Engineer: Which surface does this nanobody cover on its target, the sulfur carrier protein ThiS from a Nitrospinota bacterium?
Target sequence: MKIMVNGEKKMIADGATIKKMLGEIFKSETGHMAVAVNLNFVPRSEYEAFALKEGDDVEVVSPQAGG
Starting nanobody: DVQLVESGGGLVQAGGSLRLSCAASGFTYYDLLTYWGRQAPGKGREWVSGIFPITGRIAYASSVKGRFTISRDNAKNTLYLQMNNLKPEDTALYYCVKWVAPDVDNFDVDDIVAYWGQGTQVTVSS

Computed backbone of the complex, before any changes:
């Protein structure tokens, strides 16, 4: 399925969760990332169960990304 | 302690234009996301357009792309929505939302909070 991640179109597995998306796209740095889906930040406890949908707008933010 | 106040709504004919403003006041930490949402009568909330201030990325819902333009004035702490070629289906209560972190160097996603405005009504007649 096609989603937007940080403004770039990405192809991911159908039914992928936030956690799976982070592992596929960001690989080694999944534990400290904040994720907004369709302009709502998702609590960390939901990453494993939150299924992404075709056309979702996803923003991934690192706490250590300087200004 | 952040307050958001929307203005600029009203009644307009189809094909017309309106410019909405969202003035933010109070103590503001680090803005991660600021956006316009809307809620039509009897419908759920939907996002319209947002800005991610750190990167400057702008997102539009497909239903408004090409017709609506989001912008901001950081000096005035104000978010704008220019709405052109309005349609009856754009009729809704339009509200702004600001997601903030307490500290850019040491925030957790669970410490990110949202502040909501009360909204401004937009009514588009056919």
């Amino acid at each position: 399925m096609k989603i937007m991640v940080n403004g770039e179109k990405k192809m991911i597995a159908d039914g992928a969760t936030i956690k799976k998306m982070l592992g596929e796209i960001f690989k080694s740095e999944t534990g400290h990332m904040a994720v907004a889906v369709n302009l709502n930040f998702v609590p960390r406890s939901e990453y494993e169960a939150f299924a992404l949908k075709e056309g979702d707008d996803v923003e991934v933010v690192s706490p250590q990304a300087g200004g | 302690d952040v307050q958001l106040v929307e203005s600029g709504g009203g009644l307009v004919q189809a094909g017309g234009s309106l410019r909405l403003s969202c003035a933010a006041s109070g103590f503001t930490y680090y803005d991660l996301l600021t956006y316009w949402g809307r809620q039509a009568p009897g419908k759920g909330r939907e996002w319209v357009s947002g800005i991610f201030p750190i990167t400057g990325r702008i997102a539009y819902a497909s239903s408004v792309k090409g017709r609506f333009t989001i912008s901001r004035d950081n000096a005035k702490n104000t978010l704008y929505l220019q709405m052109n070629n309005l349609k009856p289906e754009d009729t809704a209560l339009y509200y702004c939302v600001k997601w903030v972190a307490p500290d850019v160097d040491n925030f957790d996603v669970d410490d990110i909070v949202a502040y909501w405005g009360q909204g401004t009504q937009v009514t588009v007649s056919s």

Analyst: It covers a hydrophobic patch around ThiS Leu39 and Phe41, flanked by acidic Asp57 and Glu59, basic Arg44, and the tail around Pro63. Numbering is sequential along each chain, with no antibody scheme. All structures and binding outcomes here are predictions, with no measured affinities behind them.

Engineer: What do the nanobody mutations Phe107Leu and Val109Ile do in CDR3? Phe107 lies against target Val61, Ser62 and Pro63, and Val109 against Ala34 and Arg44.

Analyst: Predicted affinity falls. Ile109 reaches more of the target, but Leu107 trades Val61 and Ser62 for His32 and Met33, and binder Trp99 and Asp110 lose hydrogen bonds to the target backbone. The loop may be seated less well.

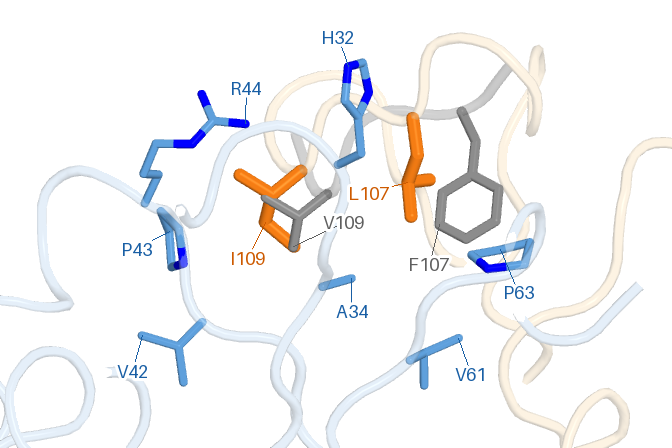
Val109Ile and Phe107Leu near target Ala34, Arg44 and Pro63, with old side chains gray, new ones orange and target residues blue. Here and below, any dashes link polar atoms that lie close in one sampled model; the description keeps to bonds found in a majority of the models.

Engineer: What about Phe52Arg and Thr55Tyr in CDR2? Phe52 rests on target Glu59, which Thr55 only grazes.

Analyst: The predicted effect is strongly negative, and no reliable complex emerges. Arginine might seem suited to Glu59, but binder Arg57 already pairs with it, so another positive charge could crowd the site.

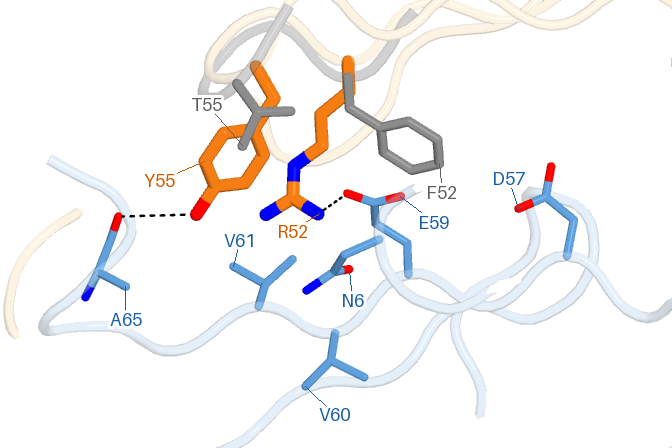
Phe52Arg and Thr55Tyr near target Asp57, Glu59 and Val61.

Engineer: Next come Leu32Tyr, Tyr35Lys, Thr55Arg and Ala59Leu. Leu32 touches target Phe41 and Tyr35 touches Leu39, while Thr55 and Ala59 skim target Glu59 and Asp57.

Analyst: They are predicted to weaken binding greatly, leaving the placement uncertain. A charged lysine beside the hydrophobic patch is one suspect among the four.

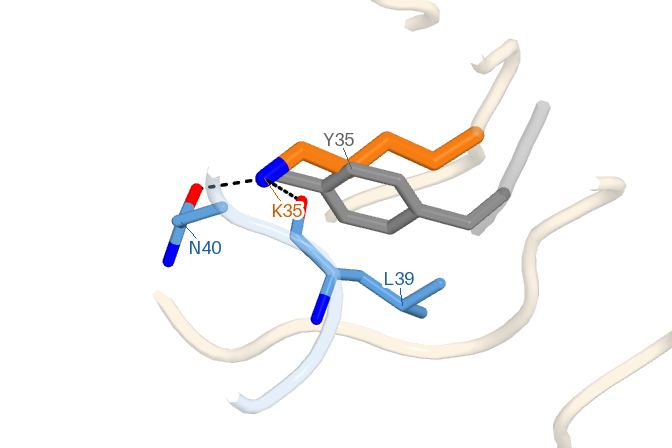
Tyr35Lys beside target Leu39 and Asn40.

Engineer: And Trp99Met with Ile112Val? Both original residues contact target Phe41, and Trp99 also touches Asn40 and hydrogen-bonds to the Leu39 backbone.

Analyst: Predicted affinity falls steeply, with no dependable pose. Both side chains shrink, probably leaving Phe41 less covered, and methionine lacks tryptophan's ring NH donor.

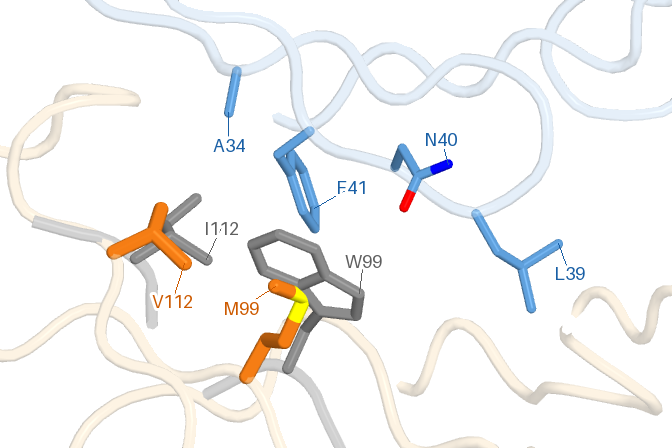
Trp99Met and Ile112Val around target Leu39, Asn40 and Phe41.

Engineer: Consider Leu32Ala, Arg57His, Val104Tyr and Asp110Glu. Leu32 meets target Phe41, and Arg57 lies on Asn6 and Gly7 while forming salt bridges with Asp57 and Glu59. Val104 brushes Pro63, and Asp110 hydrogen-bonds to the Arg44 backbone.

Analyst: The predicted effect is heavily negative, and the pose is unresolved. Hydrophobic cover, charge pairing and hydrogen-bond geometry could all suffer at once.

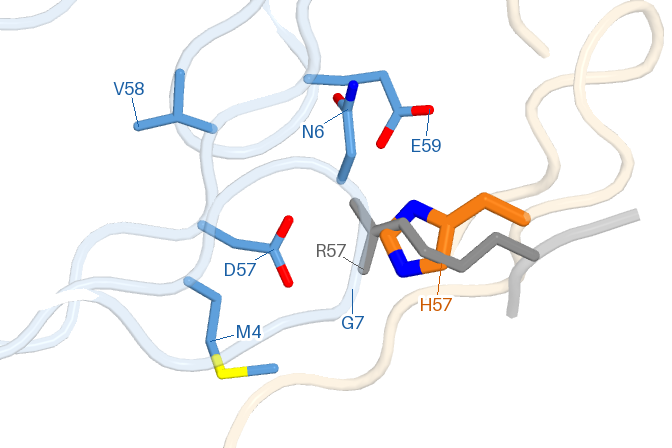
Arg57His near target Asn6, Gly7, Asp57 and Glu59.

Engineer: How do Leu33Met, Tyr35Phe, Phe52Asp and Phe107Tyr fare? Leu33 touches target Leu39 and Phe41, Tyr35 touches Leu39, Phe52 meets Glu59, and Phe107 covers Val61 through Pro63.

Analyst: Predicted affinity falls sharply, without a trustworthy complex. Asp52 could repel target Glu59, though the other mutations may contribute.

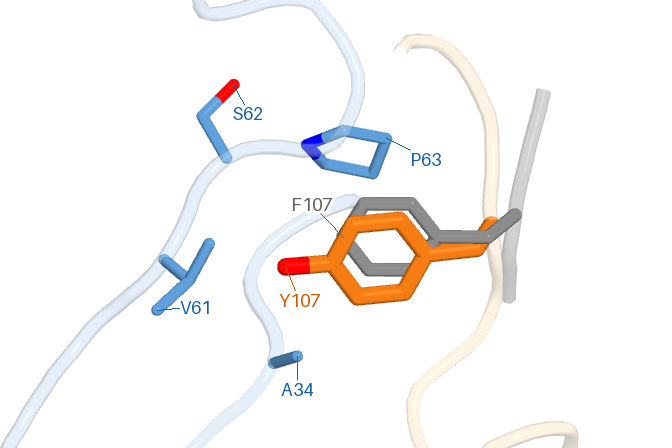
Phe107Tyr, overlaid on the parent pose, near target Val61, Ser62 and Pro63.

Engineer: Take Phe52Trp, Asn106Tyr, Phe107Trp and Ile112Leu. Phe52 contacts target Glu59, Phe107 the stretch from Val61 to Pro63, and Ile112 Phe41. Asn106 has no steady partner.

Analyst: This variant is predicted to strengthen binding and becomes the parent sequence. Trp52 adds target Ala36, Leu39 and Phe41, Trp107 lies on Ala34, Ser62 and Pro63, Leu112 keeps Phe41, and Tyr106 stays free. Binder Trp99 loses its Leu39 hydrogen bond and Asn40 contact. The larger rings may bury more surface, but no single mutation can be credited.

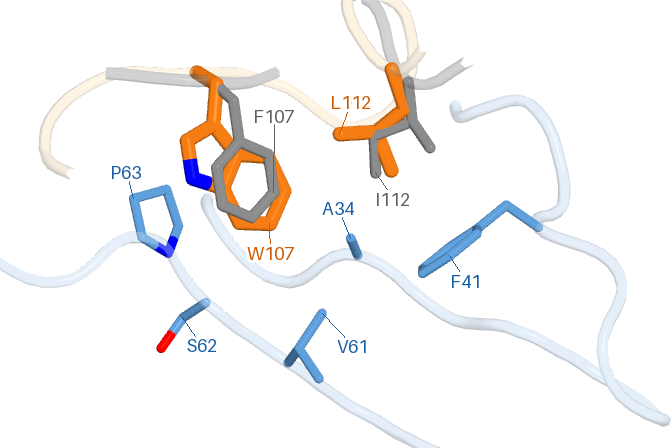
Phe107Trp and Ile112Leu near target Ala34, Phe41 and Pro63.

Engineer: From that parent, what about Leu33Met and Asp105Leu? Leu33 sits on target Leu39 and Phe41, and Asp105 lightly touches the tail from Pro63 onward.

Analyst: The predicted effect is strongly negative. Met33 keeps Leu39 but loses Phe41, and Leu105 finds no lasting contact. An exposed leucine may suit this loop poorly, though these small contact changes hardly explain so large a drop.

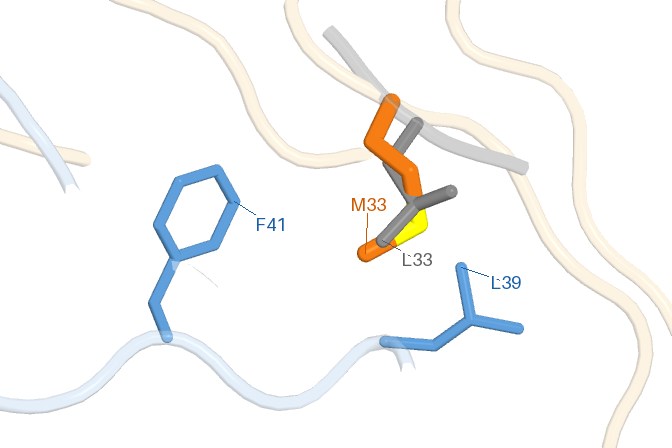
Leu33Met beside target Leu39 and Phe41.

Engineer: Now Tyr35Ile, Thr55Ile, Arg57Trp and Leu112Phe? Tyr35 contacts target Leu39, Thr55 grazes Glu59, Arg57 touches Gly7 and pairs with Asp57 and Glu59, and Leu112 meets Phe41.

Analyst: Together they are predicted to weaken binding severely, and no pose is convincing. Tryptophan cannot form arginine's salt bridges, which plausibly accounts for part of the loss.

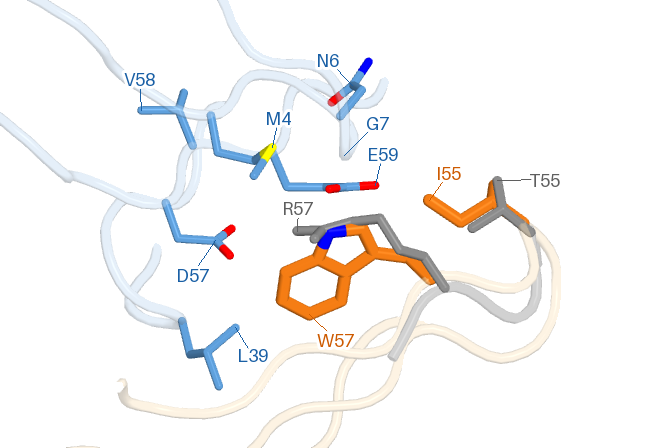
Arg57Trp and Thr55Ile, overlaid on the parent pose, near target Asp57 and Glu59.

Engineer: What follows from Tyr30Ser, Leu32Asp, Asp108Glu and Val109Tyr? Tyr30 brushes target Gln64, Leu32 touches Phe41, Asp108 pairs with Arg44, and Val109 nestles among Ala34, Phe41 and Arg44.

Analyst: Predicted affinity falls a long way, with no settled placement. Asp32 would put a charge against a hydrophobic ring, and tyrosine may be too bulky for valine's niche.

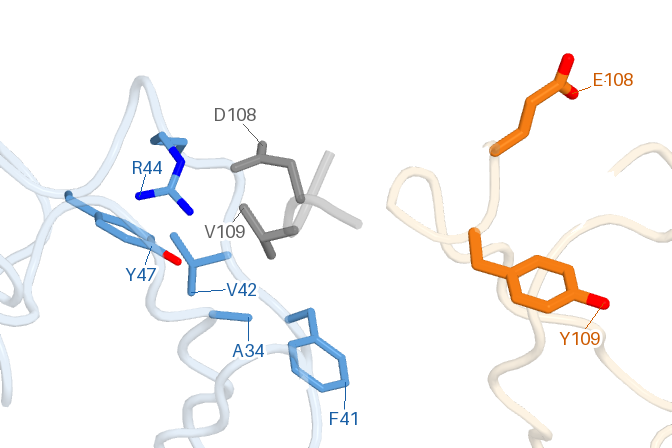
Val109Tyr and Asp108Glu, overlaid on the parent pose, near target Ala34, Phe41 and Arg44.

Engineer: And Leu33Ile, Asp108Ile, Asp110Ser and Leu112Met? Both leucines contact target Phe41, with Leu33 also on Leu39. Asp108 binds the Arg44 side chain, and Asp110 its backbone.

Analyst: The predicted effect is again strongly negative, and the complex is uncertain. Removing both carboxylates near target Arg44 is a likely contributor.

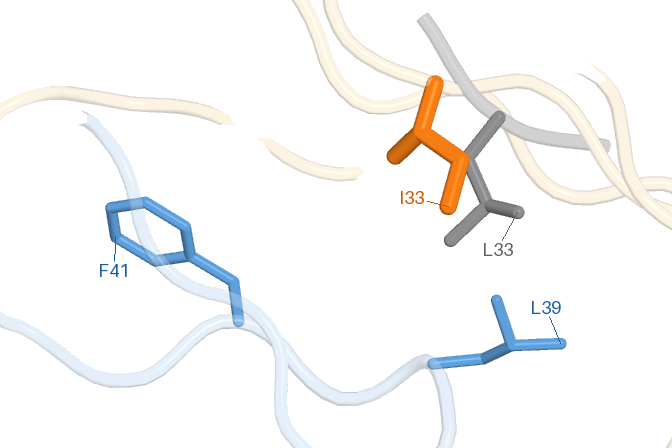
Leu33Ile beside target Leu39 and Phe41.

Engineer: What about Arg57His with Asp108Trp? Arg57 forms salt bridges with target Asp57 and Glu59, and Asp108 forms one with Arg44.

Analyst: The pair is predicted to weaken binding. His57 touches target Asn6 and Gly7 and hydrogen-bonds to Glu59, while Trp108 lies on Gly31, His32 and Arg44. The salt bridges disappear, as does binder Asp110's hydrogen bond, and the added packing apparently cannot compensate.

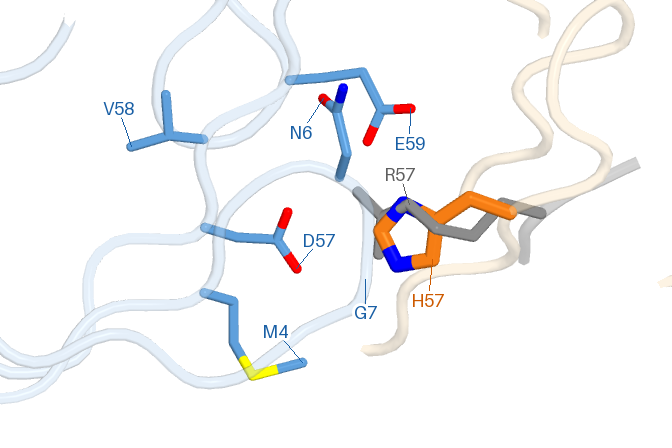
Arg57His near target Asn6, Gly7, Asp57 and Glu59.

Engineer: Suppose the mutations are Arg57Leu and Trp99Tyr, with Arg57 at the target's acidic pair and Trp99 on its Phe41.

Analyst: Predicted affinity falls drastically, and no credible pose remains. Leucine offers the acids neither charge nor hydrogen bonds, and tyrosine's smaller ring may cover Phe41 less well.

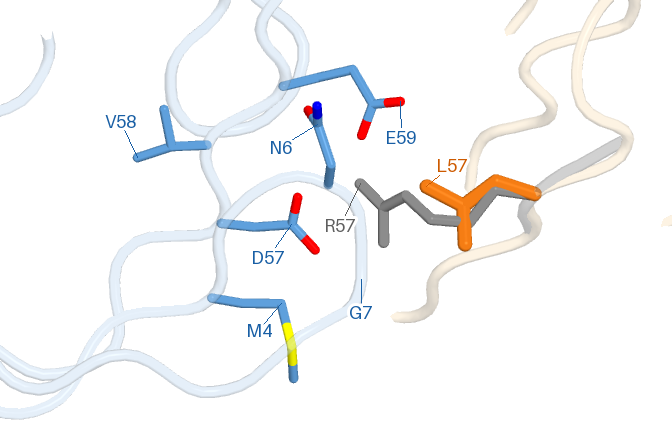
Arg57Leu, overlaid on the parent pose, near target Asp57 and Glu59.

Engineer: How about Trp52Met and Leu112Val? Trp52 spans target Ala36, Leu39, Phe41 and Glu59, and Leu112 touches Phe41.

Analyst: They are predicted to weaken binding greatly, with the placement in doubt. Losing the ring at 52 or shortening 112 could each loosen the hydrophobic packing.

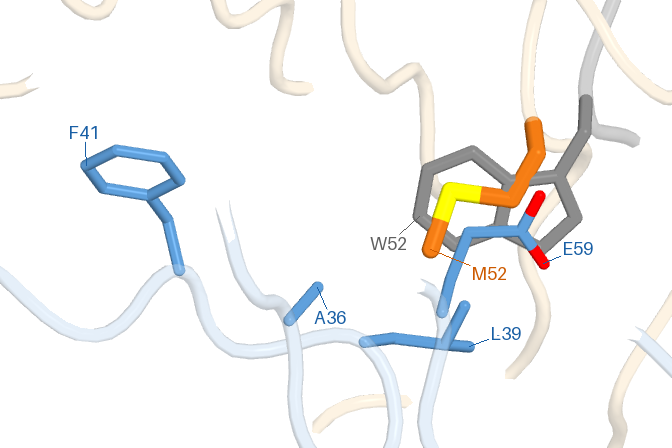
Trp52Met near target Ala36, Leu39, Phe41 and Glu59.

Engineer: Next are Tyr30Ser, Gly50Ala, Thr55Val and Leu112Val. The first three positions just skim target Gln64, Leu39 and Glu59 respectively, while Leu112 rests on Phe41.

Analyst: The predicted effect is sharply negative, without a reliable pose. Every variant so far with Val112 fares badly, suggesting it is too short, although it never comes alone.

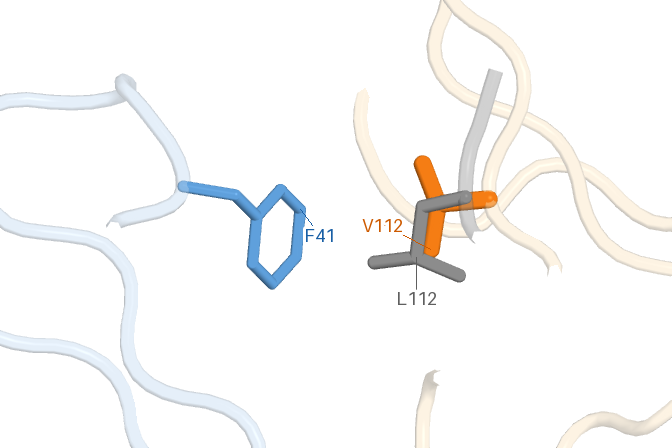
Leu112Val, overlaid on the parent pose, beside target Phe41.

Engineer: And Leu33Val with Val100Thr? Leu33 contacts target Leu39 and Phe41, and Val100 has no steady partner.

Analyst: Predicted affinity rises, so both enter the parent sequence. Val33 only grazes those residues and Thr100 makes no lasting contact. However, binder Tyr35 now touches target Asn40, Trp99 hydrogen-bonds to it, and framework Trp47 reaches target Asp57. A smaller residue at 33 may let its neighbors settle closer, or Thr100 may adjust the loop.

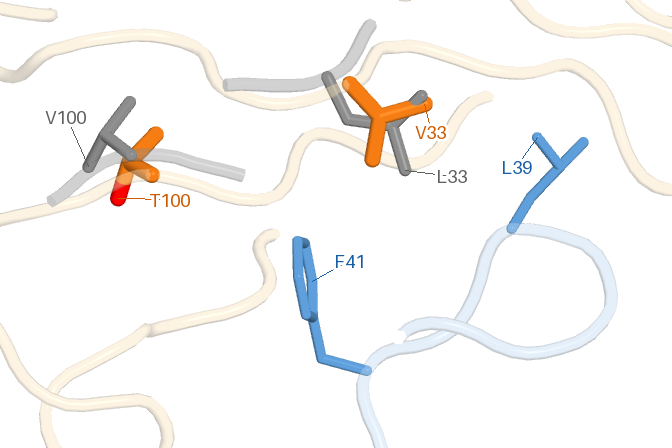
Leu33Val and Val100Thr with target Leu39 and Phe41.

Engineer: What do Gly50Asn, Trp52Asn, Arg57Ala and Asp105Ile do? Gly50 brushes target Leu39, Trp52 spans the hydrophobic patch and Glu59, Arg57 pairs with the acids, and Asp105 skims the tail.

Analyst: Predicted affinity falls steeply, and the complex is unresolved. CDR2 gives up both its aromatic ring and its salt bridges, probably too much to lose together.

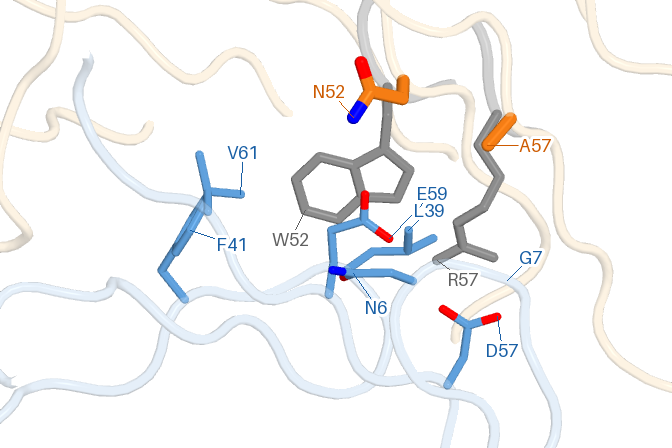
Trp52Asn and Arg57Ala, overlaid on the parent pose, near target Leu39, Phe41, Asp57 and Glu59.

Engineer: What of Tyr30Ser and Trp52Phe? Tyr30 now has no steady contact, and Trp52 touches target Ala36, Leu39, Phe41 and Glu59.

Analyst: The predicted effect is about neutral, so the parent sequence stays. Ser30 remains free, Phe52 keeps Leu39 and Glu59, and binder Val33 closes onto Leu39 and Phe41, perhaps offsetting the smaller ring.

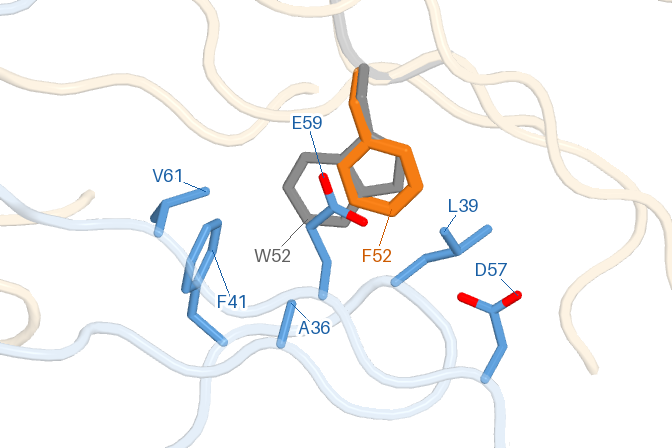
Trp52Phe near target Ala36, Leu39, Phe41 and Glu59.

Engineer: And Tyr30Ser and Trp52Phe together with Thr34Met and Val113Lys? Of the original residues, only Trp52 steadily touches the target.

Analyst: This variant is predicted to strengthen binding, and all four mutations are kept. Phe52 and Val33 make the same contacts as in the previous variant, which points to Met34, Lys113 or both. Neither steadily touches the target, so contacts do not explain the gain.

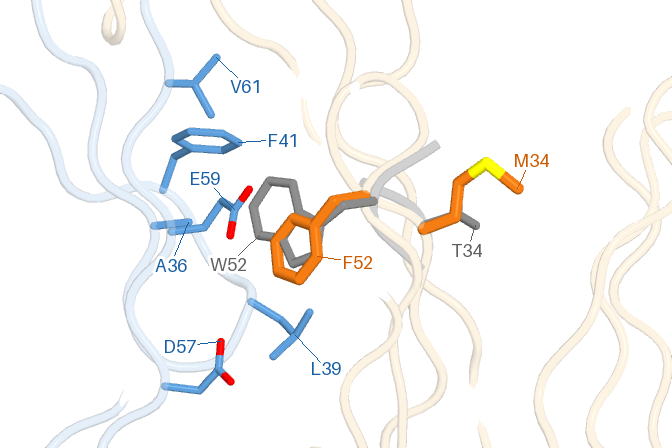
Trp52Phe and Thr34Met with target Leu39, Phe41 and Glu59.

Engineer: Which design comes out best overall?

Analyst: That last variant does, with a confidently modelled interface and predicted binding far stronger than at the start. It carries Tyr30Ser, Leu33Val, Thr34Met, Val100Thr, Asn106Tyr, Phe107Trp, Ile112Leu and Val113Lys, and position 52 is back to phenylalanine.
Final sequence: DVQLVESGGGLVQAGGSLRLSCAASGFTYSDLVMYWGRQAPGKGREWVSGIFPITGRIAYASSVKGRFTISRDNAKNTLYLQMNNLKPEDTALYYCVKWTAPDVDYWDVDDLKAYWGQGTQVTVSS

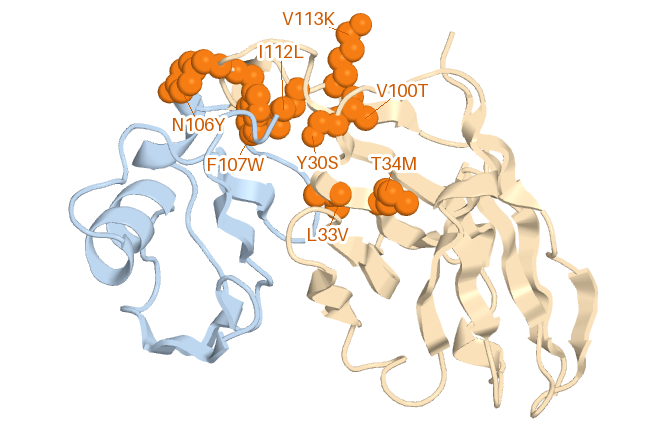
The final complex, with the target pale blue, the binder pale orange and side chains that differ from the start as orange spheres.

Engineer: So what does this target want from a binder?

Analyst: The predictions favor hydrophobic cover for target Leu39 and Phe41, supplied by binder Leu32, Val33, Tyr35, Trp47, Val109, Leu112, Trp99 and a phenylalanine or tryptophan at 52. Tyr35 and Trp99 also hydrogen-bond to target Asn40, and Trp47 to Asn38. Around that center, they favor binder Arg57 against target Asp57 and Glu59, binder Asp108 and Asp110 at target Arg44, and binder Trp107 on target Pro63.

They disfavor charges against the hydrophobic patch, losing the salt bridges, removing the ring at 52, replacing Trp99 and shortening 112 to valine. Because the mutations all come in groups, these are patterns across variants, and each single position remains less certain.